Target, a coil containing protein from an unclassified Ackermannviridae virus: MDPKLDGVTHINIYSRGGTELGQLMSNFTRSPFTLKEHGRFDSIEGLWYWLALYNHDLPPNHDHNLMVDTLRAVSGTVAKNRGRELKLKLIAYAPDEMPEDAFQDVINEAIGERICNDDRLVALLNDSTLPFTHYYVFNGVSKDANNHPWLLECWERARRILKRMIKREEAYEVNRQQQQG

Starting binder, a nanobody: QVQLVETGGGLVQAGGSLRLSCAASGRDSSVKHFAWFRQAPGTEREFVALIGLLGNTHYADSVKGRFVISRDNDKNMAYLQMNSLKSEDTAIYYCGAIRRRPSSDLNSPSAYAYWGQGTQVTVSS

Predicted structure:
């Protein structure tokens, strides 16, 4: 992928990407949301590490879980660095791996909640048509980093759902005006 | 402004099945959660099931494995498939909706700005 074509042939989901939409969709973005069973997070990056590290077999006030809960209120590089630090530090009580489908369902809920909370994200998604990609850019050179194709598909599906709902609302308003005169 | 209409209630024998529907109409309804609540005489409205914009679902413990919530975004409808019905499931079932800003407590009726009139479900032994 050519980073110079970000916003021309594709939208790169990346905090340092060439488009506002790609930046907003990044896991790094501070965009608080609340999950029904897991509570509030400031970023998907924080949530990502929290899901991997939180040990449900321990009390919430156990030192392990208190340290993992510091991931709730972080975003960007702070979330990434803290997540990596805690992953190395908290080996003694590392939880079992979460099933992949359950992990993906939680991230899908988070994406939906971010969309519900952010009118700018809604507007940019609705106005966009280019395919989503994810790669890092170092010194002007792209580096393939996407081992999670399901995440791109989640955003593509979310965009399709959103566009159809907006189109239906517009059709409803036209019909209402015609019936009122 | 969102208007909700429930249908599909009725009388059914224990062990039977019933499917409730909730039709939503109105403007500015592009992003929302649908939920089902129920209320038996002399009780408060009780959370049953929730479905989010992207299809994430949550259930009360008392109905897990027996009830299935779903939605059709094209028709702006939500459904509740109720299987293995028990006498304890007898109640008026209400559809609730959140239009834009989700509450932090989606189990609470106060999180939902819009309600239907309810549909009666009666499970006989």
């Amino acid at each position: 992928m050519d980073p110079k074509l970000d916003g021309v042939t594709h939208i790169n989901i990346y905090s340092r990407g060439g488009t506002e939409l790609g930046q907003l969709m990044s896991n790094f973005t501070r965009s608080p949301f609340t999950l029904k069973e897991h509570g509030r997070f400031d970023s998907i990056e924080g949530l990502w590490y929290w899901l991997a590290l939180y040990n449900h077999d321990l009390p919430p006030n156990h030192d392990h879980n208190l340290m993992v809960d510091t991931l709730r209120a972080v975003s960007g590089t702070v979330a990434k660095n803290r997540g990596r630090e805690l992953k190395l530090k908290l080996i003694a009580y590392a939880p079992d791996e979460m099933p992949e489908d359950a992990f993906q369902d939680v991230i899908n809920e988070a994406i939906g909640e971010r969309i519900c909370n952010d009118d700018r994200l809604v507007a940019l998604l609705n106005d966009s048509t280019l395919p989503f990609t994810h790669y890092y850019v170092f010194n002007g050179v792209s580096k393939d980093a996407n081992n999670h194709p399901w995440l791109l598909e989640c955003w593509e599906r979310a965009r399709r759902i959103l566009k159809r709902m907006i189109k239906r609302e517009e059709a409803y308003e036209v019909n209402r005006q015609q019936q009122q005169g | 402004q969102v208007q909700l209409v429930e249908t599909g209630g009725g009388l059914v024998q224990a062990g039977g099945s019933l499917r409730l529907s909730c039709a939503a109409s109105g403007r500015d309804s592009s992003v929302k959660h649908f939920a089902w609540f129920r209320q038996a005489p002399g009780t408060e409205r009780e959370f049953v099931a929730l479905i989010g914009l992207l299809g994430n679902t949550h259930y009360a413990d008392s109905v897990k494995g027996r009830f299935v919530i779903s939605r059709d975004n094209d028709k702006n409808m939500a459904y509740l498939q109720m299987n293995s019905l028990k006498s304890e499931d007898t109640a008026i079932y209400y559809c609730g909706a959140i239009r834009r800003r989700p509450s932090s407590d989606l189990n609470s009726p106060s999180a939902y700005a819009y309600w239907g009139q309810g549909t009666q479900v009666t499970v006989s032994s």

The site is mostly helical. It includes the target's acidic Asp105, Glu109 and Glu113, its nonpolar Ile111, Ile115, Ala158 and Met165, and a charged stretch around Arg168 and Glu169. A target loop contributes Lys36 and Glu37. Both chains are numbered sequentially, without an antibody numbering scheme.

All structures and effects on binding here are a prediction model's estimates, not measurements. Each trial mutates the best design so far, called the parent.

Trial 1. Would the H58Y variant be a stronger or a weaker candidate for binding the target?

Result: Stronger, the prediction suggests, and the mutation is kept. In CDR2, His58 lies against the target's Lys36 and Glu37 and hydrogen-bonds to Glu109. Tyr58 does the same and also packs against Glu109, probably thanks to its longer reach. Elsewhere, the binder's Ser30 and Asn56 gain hydrogen bonds to Glu169 and Asp105 respectively, while its Phe47 leaves Lys36.

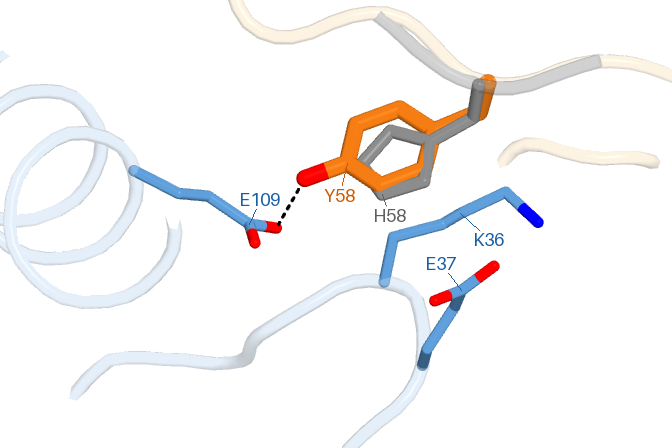
H58Y beside the target's Lys36, Glu37 and Glu109, with the old side chain gray, the new one orange and target residues blue. Each close-up shows one of several predicted models, with close polar atoms joined by dashes; a bond that most other predictions lack is treated as absent in the text.

Trial 2. How does S104P affect the binder's affinity?

Result: Predicted affinity decreases, so the parent stays. Neither serine nor proline at this CDR3 position makes steady contact with the target, leaving the loss unexplained by contacts. Proline may constrain the loop unfavourably.

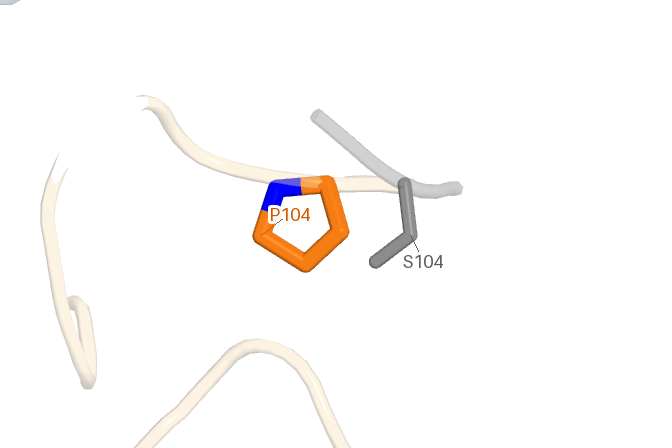
S104P, with no target residue near enough to be drawn.

Trial 3. Could you say whether V31F is a favourable change for binding?

Result: Neutral in the model, and the parent stays. Valine and phenylalanine at this CDR1 position both only graze the target's Met165, so the larger ring apparently finds no additional surface to cover.

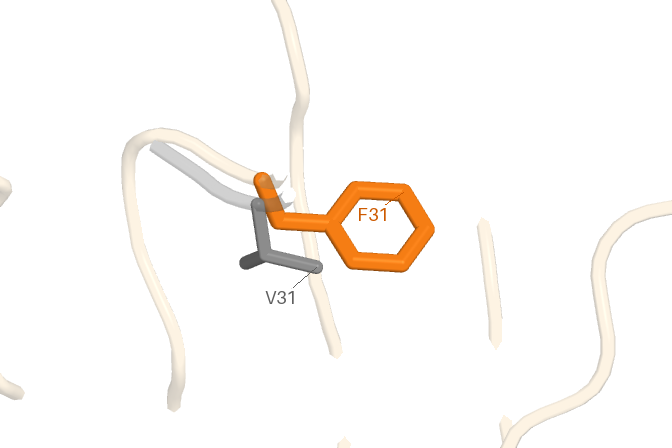
V31F, with no target residue near enough to be drawn.

Trial 4. Does L54I make a better binder, a worse binder, or an equivalent one?

Result: A far worse binder by prediction, and it is discarded. In CDR2, Leu54 nestles against the target's Asn108, Ile111, Gly112 and Ala158, while its backbone hydrogen-bonds to Asn108 and Arg157. With isoleucine, the model cannot place the binder reliably. Isoleucine is similarly hydrophobic but branches nearer the backbone, which suggests that shape matters here.

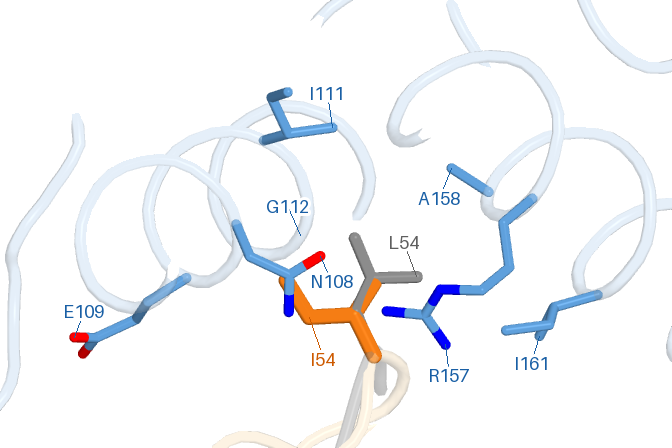
L54I laid onto the parent's pose, among the target's Asn108, Ile111, Gly112, Arg157 and Ala158.

Trial 5. Does S29T give the target a stronger partner than the parent?

Result: No, an equivalent one is predicted, and the parent stays. Either residue in this CDR1 position merely brushes the target's Glu169. The neighbouring Ser30 loses its packing and backbone hydrogen bond with Glu169, at no evident cost.

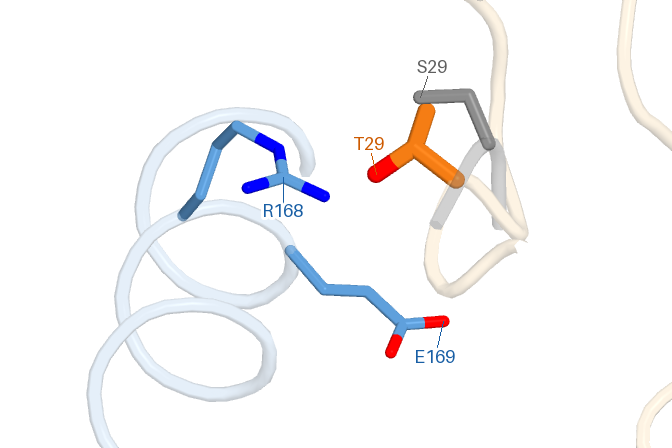
S29T near the target's Arg168 and Glu169.

Trial 6. What is the effect of G52L on binding?

Result: Strongly positive in the prediction, and Leu52 joins Tyr58 in the new parent. Gly52 in CDR2 has no stable contact, whereas leucine rests against the target's Glu109. Glutamate has nonpolar carbons beneath its charged tip, and leucine plausibly fills a gap beside them. The binder's Arg99 also gains a salt bridge with Glu169, while Asn56 loses a hydrogen bond to Asp105, so the benefit may not be entirely local.

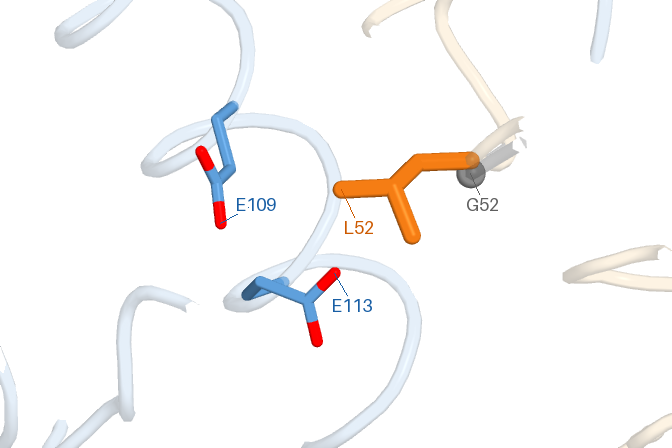
G52L beside the target's Glu109 and Glu113.

Trial 7. Would the L106F variant be a stronger or a weaker candidate?

Result: Much weaker, the model suggests, and Leu106 stays. This CDR3 leucine only skims the target's Lys36, while phenylalanine packs against it. However, the binder's Arg27 loses its packing on Tyr172, and Ser30 loses its packing and hydrogen bond with Met165. The bulkier ring may shift the binder at the expense of CDR1.

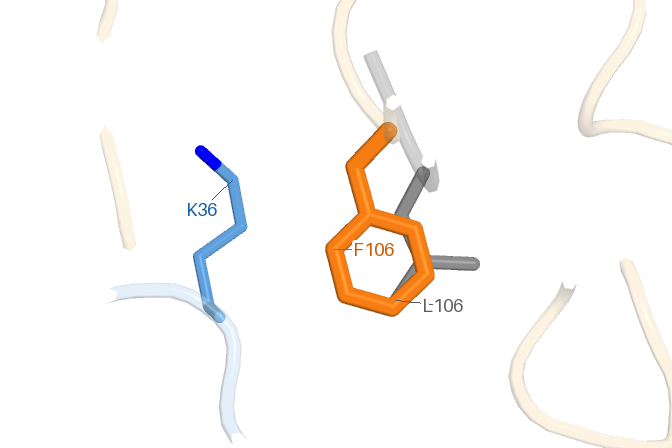
L106F beside the target's Lys36.

Trial 8. How does N107T affect affinity?

Result: Computed affinity decreases, and the mutation is dropped. Asn107 in CDR3 hydrogen-bonds to the target's Lys36, which threonine scarcely reaches. Its shorter side chain probably cannot put an oxygen where the lysine needs one. The binder's Leu50 also loses its packing on Lys36, and Ser30 its contacts with Met165.

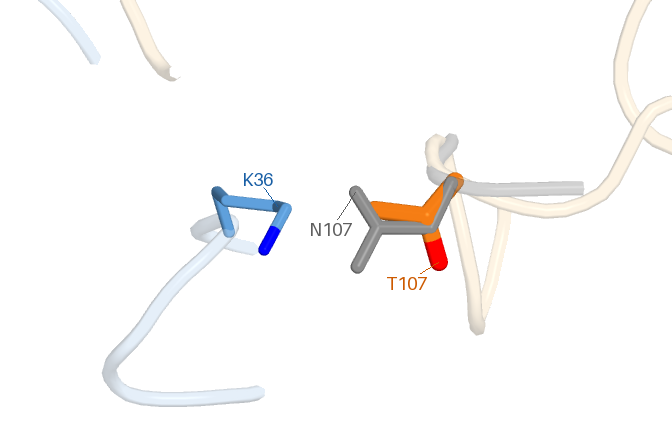
N107T beside the target's Lys36.

Trial 9. Is N56K a favourable change for binding?

Result: No, it is predicted to be highly unfavourable, and the parent stays. Asn56 in CDR2 hydrogen-bonds to the target's Asn108 and the backbone of Asp105 and Glu109, and packs against Glu109. Lysine trades those hydrogen bonds for salt bridges and packing with both acids. The binder's Asn73 gains contact with Met165, but Arg27 moves away from Tyr172, Glu173 and Arg176. Matching charge apparently cannot replace the fit of a compact amide.

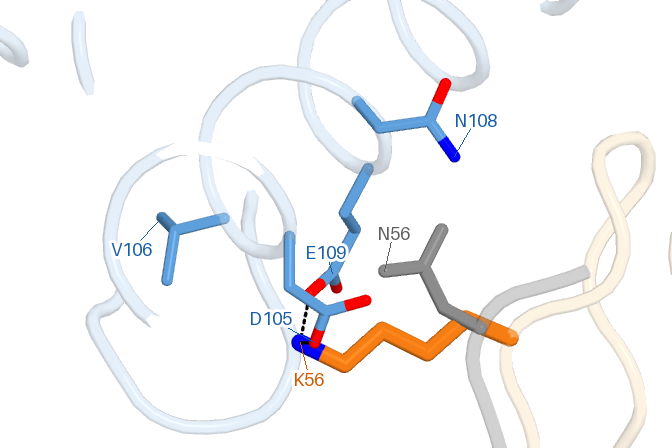
N56K beside the target's Asp105, Asn108 and Glu109.

Trial 10. Does L106G make a better binder, a worse binder, or an equivalent one?

Result: A worse binder in the model, so it is set aside. Glycine, like leucine, has only marginal contact with the target's Lys36. Elsewhere, the binder's Arg27 leaves Tyr172 and Arg99 loses its salt bridge with Glu169. Since both enlarging and removing this side chain disturb distant contacts, Leu106 may help position the binder.

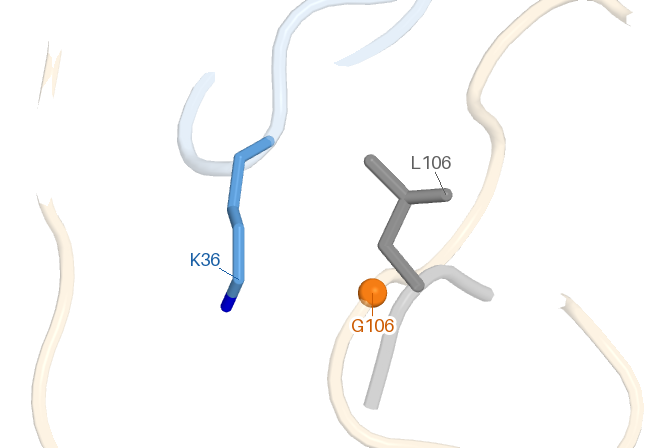
L106G beside the target's Lys36.

Trial 11. Does S30G give the target a stronger partner than the parent?

Result: No, the predictions are about equal, and Ser30 stays. This CDR1 serine packs against the target's Met165 and Glu169 and hydrogen-bonds to Arg168, Glu169 and the Met165 backbone. Glycine retains only a faint touch on Glu169. The contacts do not explain this tolerance, though hydrogen bonds to water could substitute. It also cautions against blaming earlier setbacks on lost Ser30 contacts.

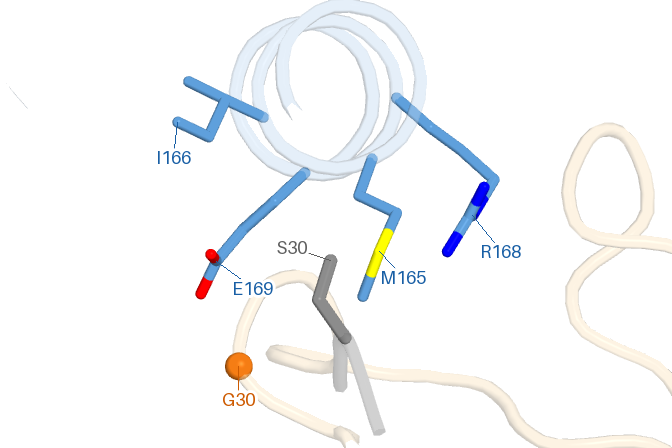
S30G near the target's Met165, Arg168 and Glu169.

Trial 12. What is the effect of Y58R on binding?

Result: Strongly negative, as modelled, and Tyr58 stays. Arginine keeps the packing on the target's Lys36 but gives up tyrosine's contacts with Glu37 and Glu109. The binder's Asn56 gains a hydrogen bond to Asp105, while Arg101 loses its hydrogen bond to the Thr34 backbone and its salt bridge with Glu113. Despite the nearby acids, a flexible positive side chain beside Lys36 seems a poor substitute for the ring.

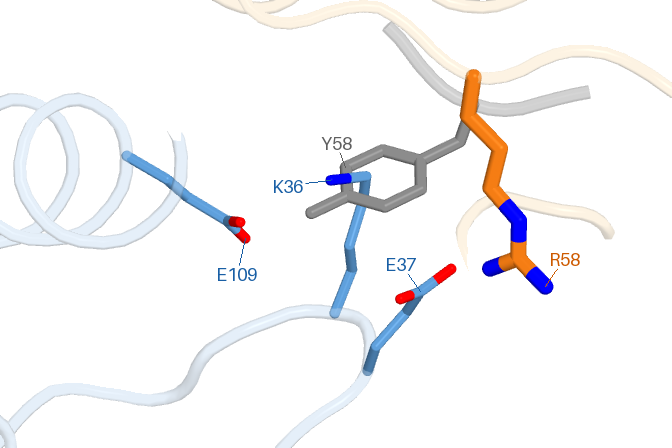
Y58R beside the target's Lys36, Glu37 and Glu109.

Trial 13. Would the Y58D variant be a stronger or a weaker candidate?

Result: Weaker by prediction, so the parent is unchanged. Aspartate packs against the target's Lys36 and forms a salt bridge with it, and the binder's Asn56 again gains a bond to Asp105. Yet tyrosine's contacts with Glu37 and Glu109 disappear. With either charge falling short, the likely advantage of tyrosine is that it spans the target's loop and helix.

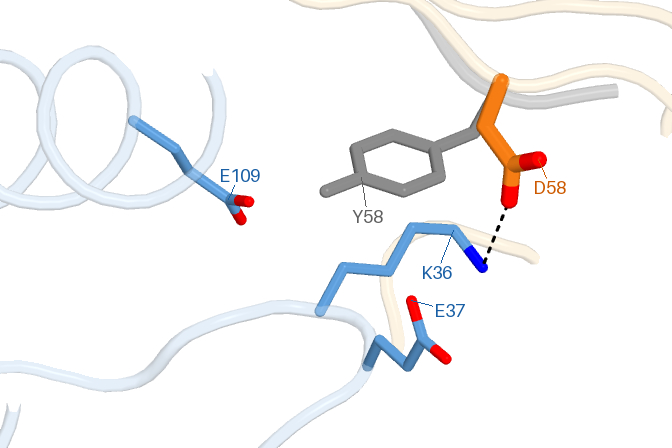
Y58D beside the target's Lys36, Glu37 and Glu109.

Trial 14. How does L54P affect affinity?

Result: Predicted affinity falls sharply, and Leu54 stays. As with isoleucine, no reliable bound arrangement emerges, so new contacts cannot be read. Proline restricts the backbone and lacks leucine's reach toward the target's Ile111 and Ala158. Both substitutions suggest a need for leucine's particular shape.

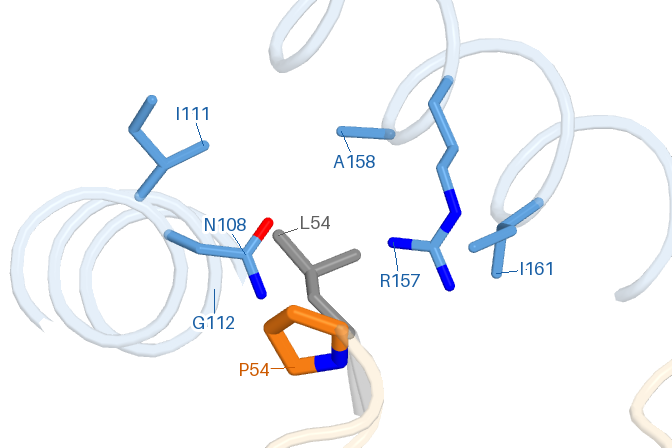
L54P laid onto the parent's pose, among the target's Asn108, Ile111, Gly112, Arg157 and Ala158.

Trial 15. Could you say whether N107L is a favourable change for binding?

Result: No, the model finds it very unfavourable, and it is rejected. Leucine packs against the target's Lys36 but cannot make asparagine's hydrogen bond. The binder's Asp28, Asn73 and Lys75 gain contacts with Glu169, Met165 and Arg168 respectively, while Arg27, Leu50 and Tyr58 lose packing on Tyr172, Lys36 and Glu109. Together with threonine, this points to the value of a well-placed hydrogen-bond acceptor.

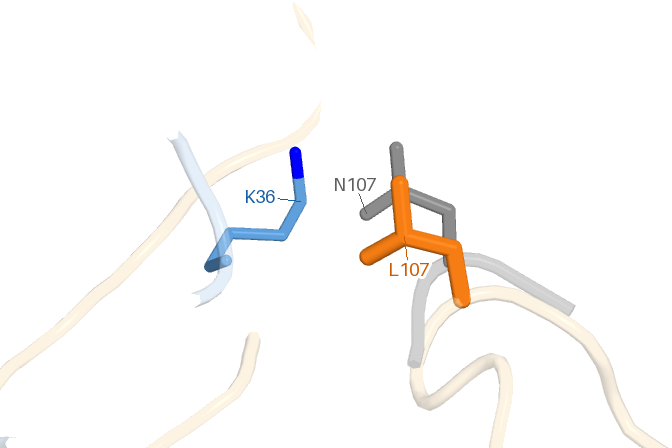
N107L beside the target's Lys36.

The best design overall carries H58Y and G52L. It is predicted to bind far better than the starting nanobody, with a confidently modelled interface.

Final sequence: QVQLVETGGGLVQAGGSLRLSCAASGRDSSVKHFAWFRQAPGTEREFVALILLLGNTYYADSVKGRFVISRDNDKNMAYLQMNSLKSEDTAIYYCGAIRRRPSSDLNSPSAYAYWGQGTQVTVSS

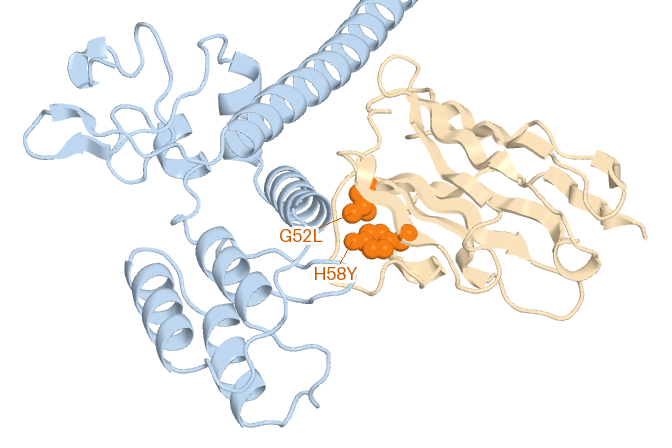
The final complex, with the target pale blue, the binder pale orange and the side chains that differ from the start as orange spheres.

The predictions favour an interface centred on the binder's CDR2. They prefer leucine at 54 against the target's Ile111, Gly112 and Ala158, leucine at 52 against Glu109, a compact hydrogen-bonding asparagine at 56, and tyrosine at 58 spanning Lys36, Glu37 and Glu109. In CDR3, they favour asparagine at 107 to engage Lys36 and medium-sized leucine at 106. Binder positions 29, 30 and 31 tolerate the substitutions tried but gain nothing from them.

The changes to avoid, according to the model, are isoleucine or proline at binder position 54, proline at 104, phenylalanine or glycine at 106, and loss of the amide at 107. Lysine at 56 and either charge at 58 also fare poorly, even where a salt bridge forms. On this charged surface, the predictions favour side chains that fit closely and preserve the key hydrogen bonds.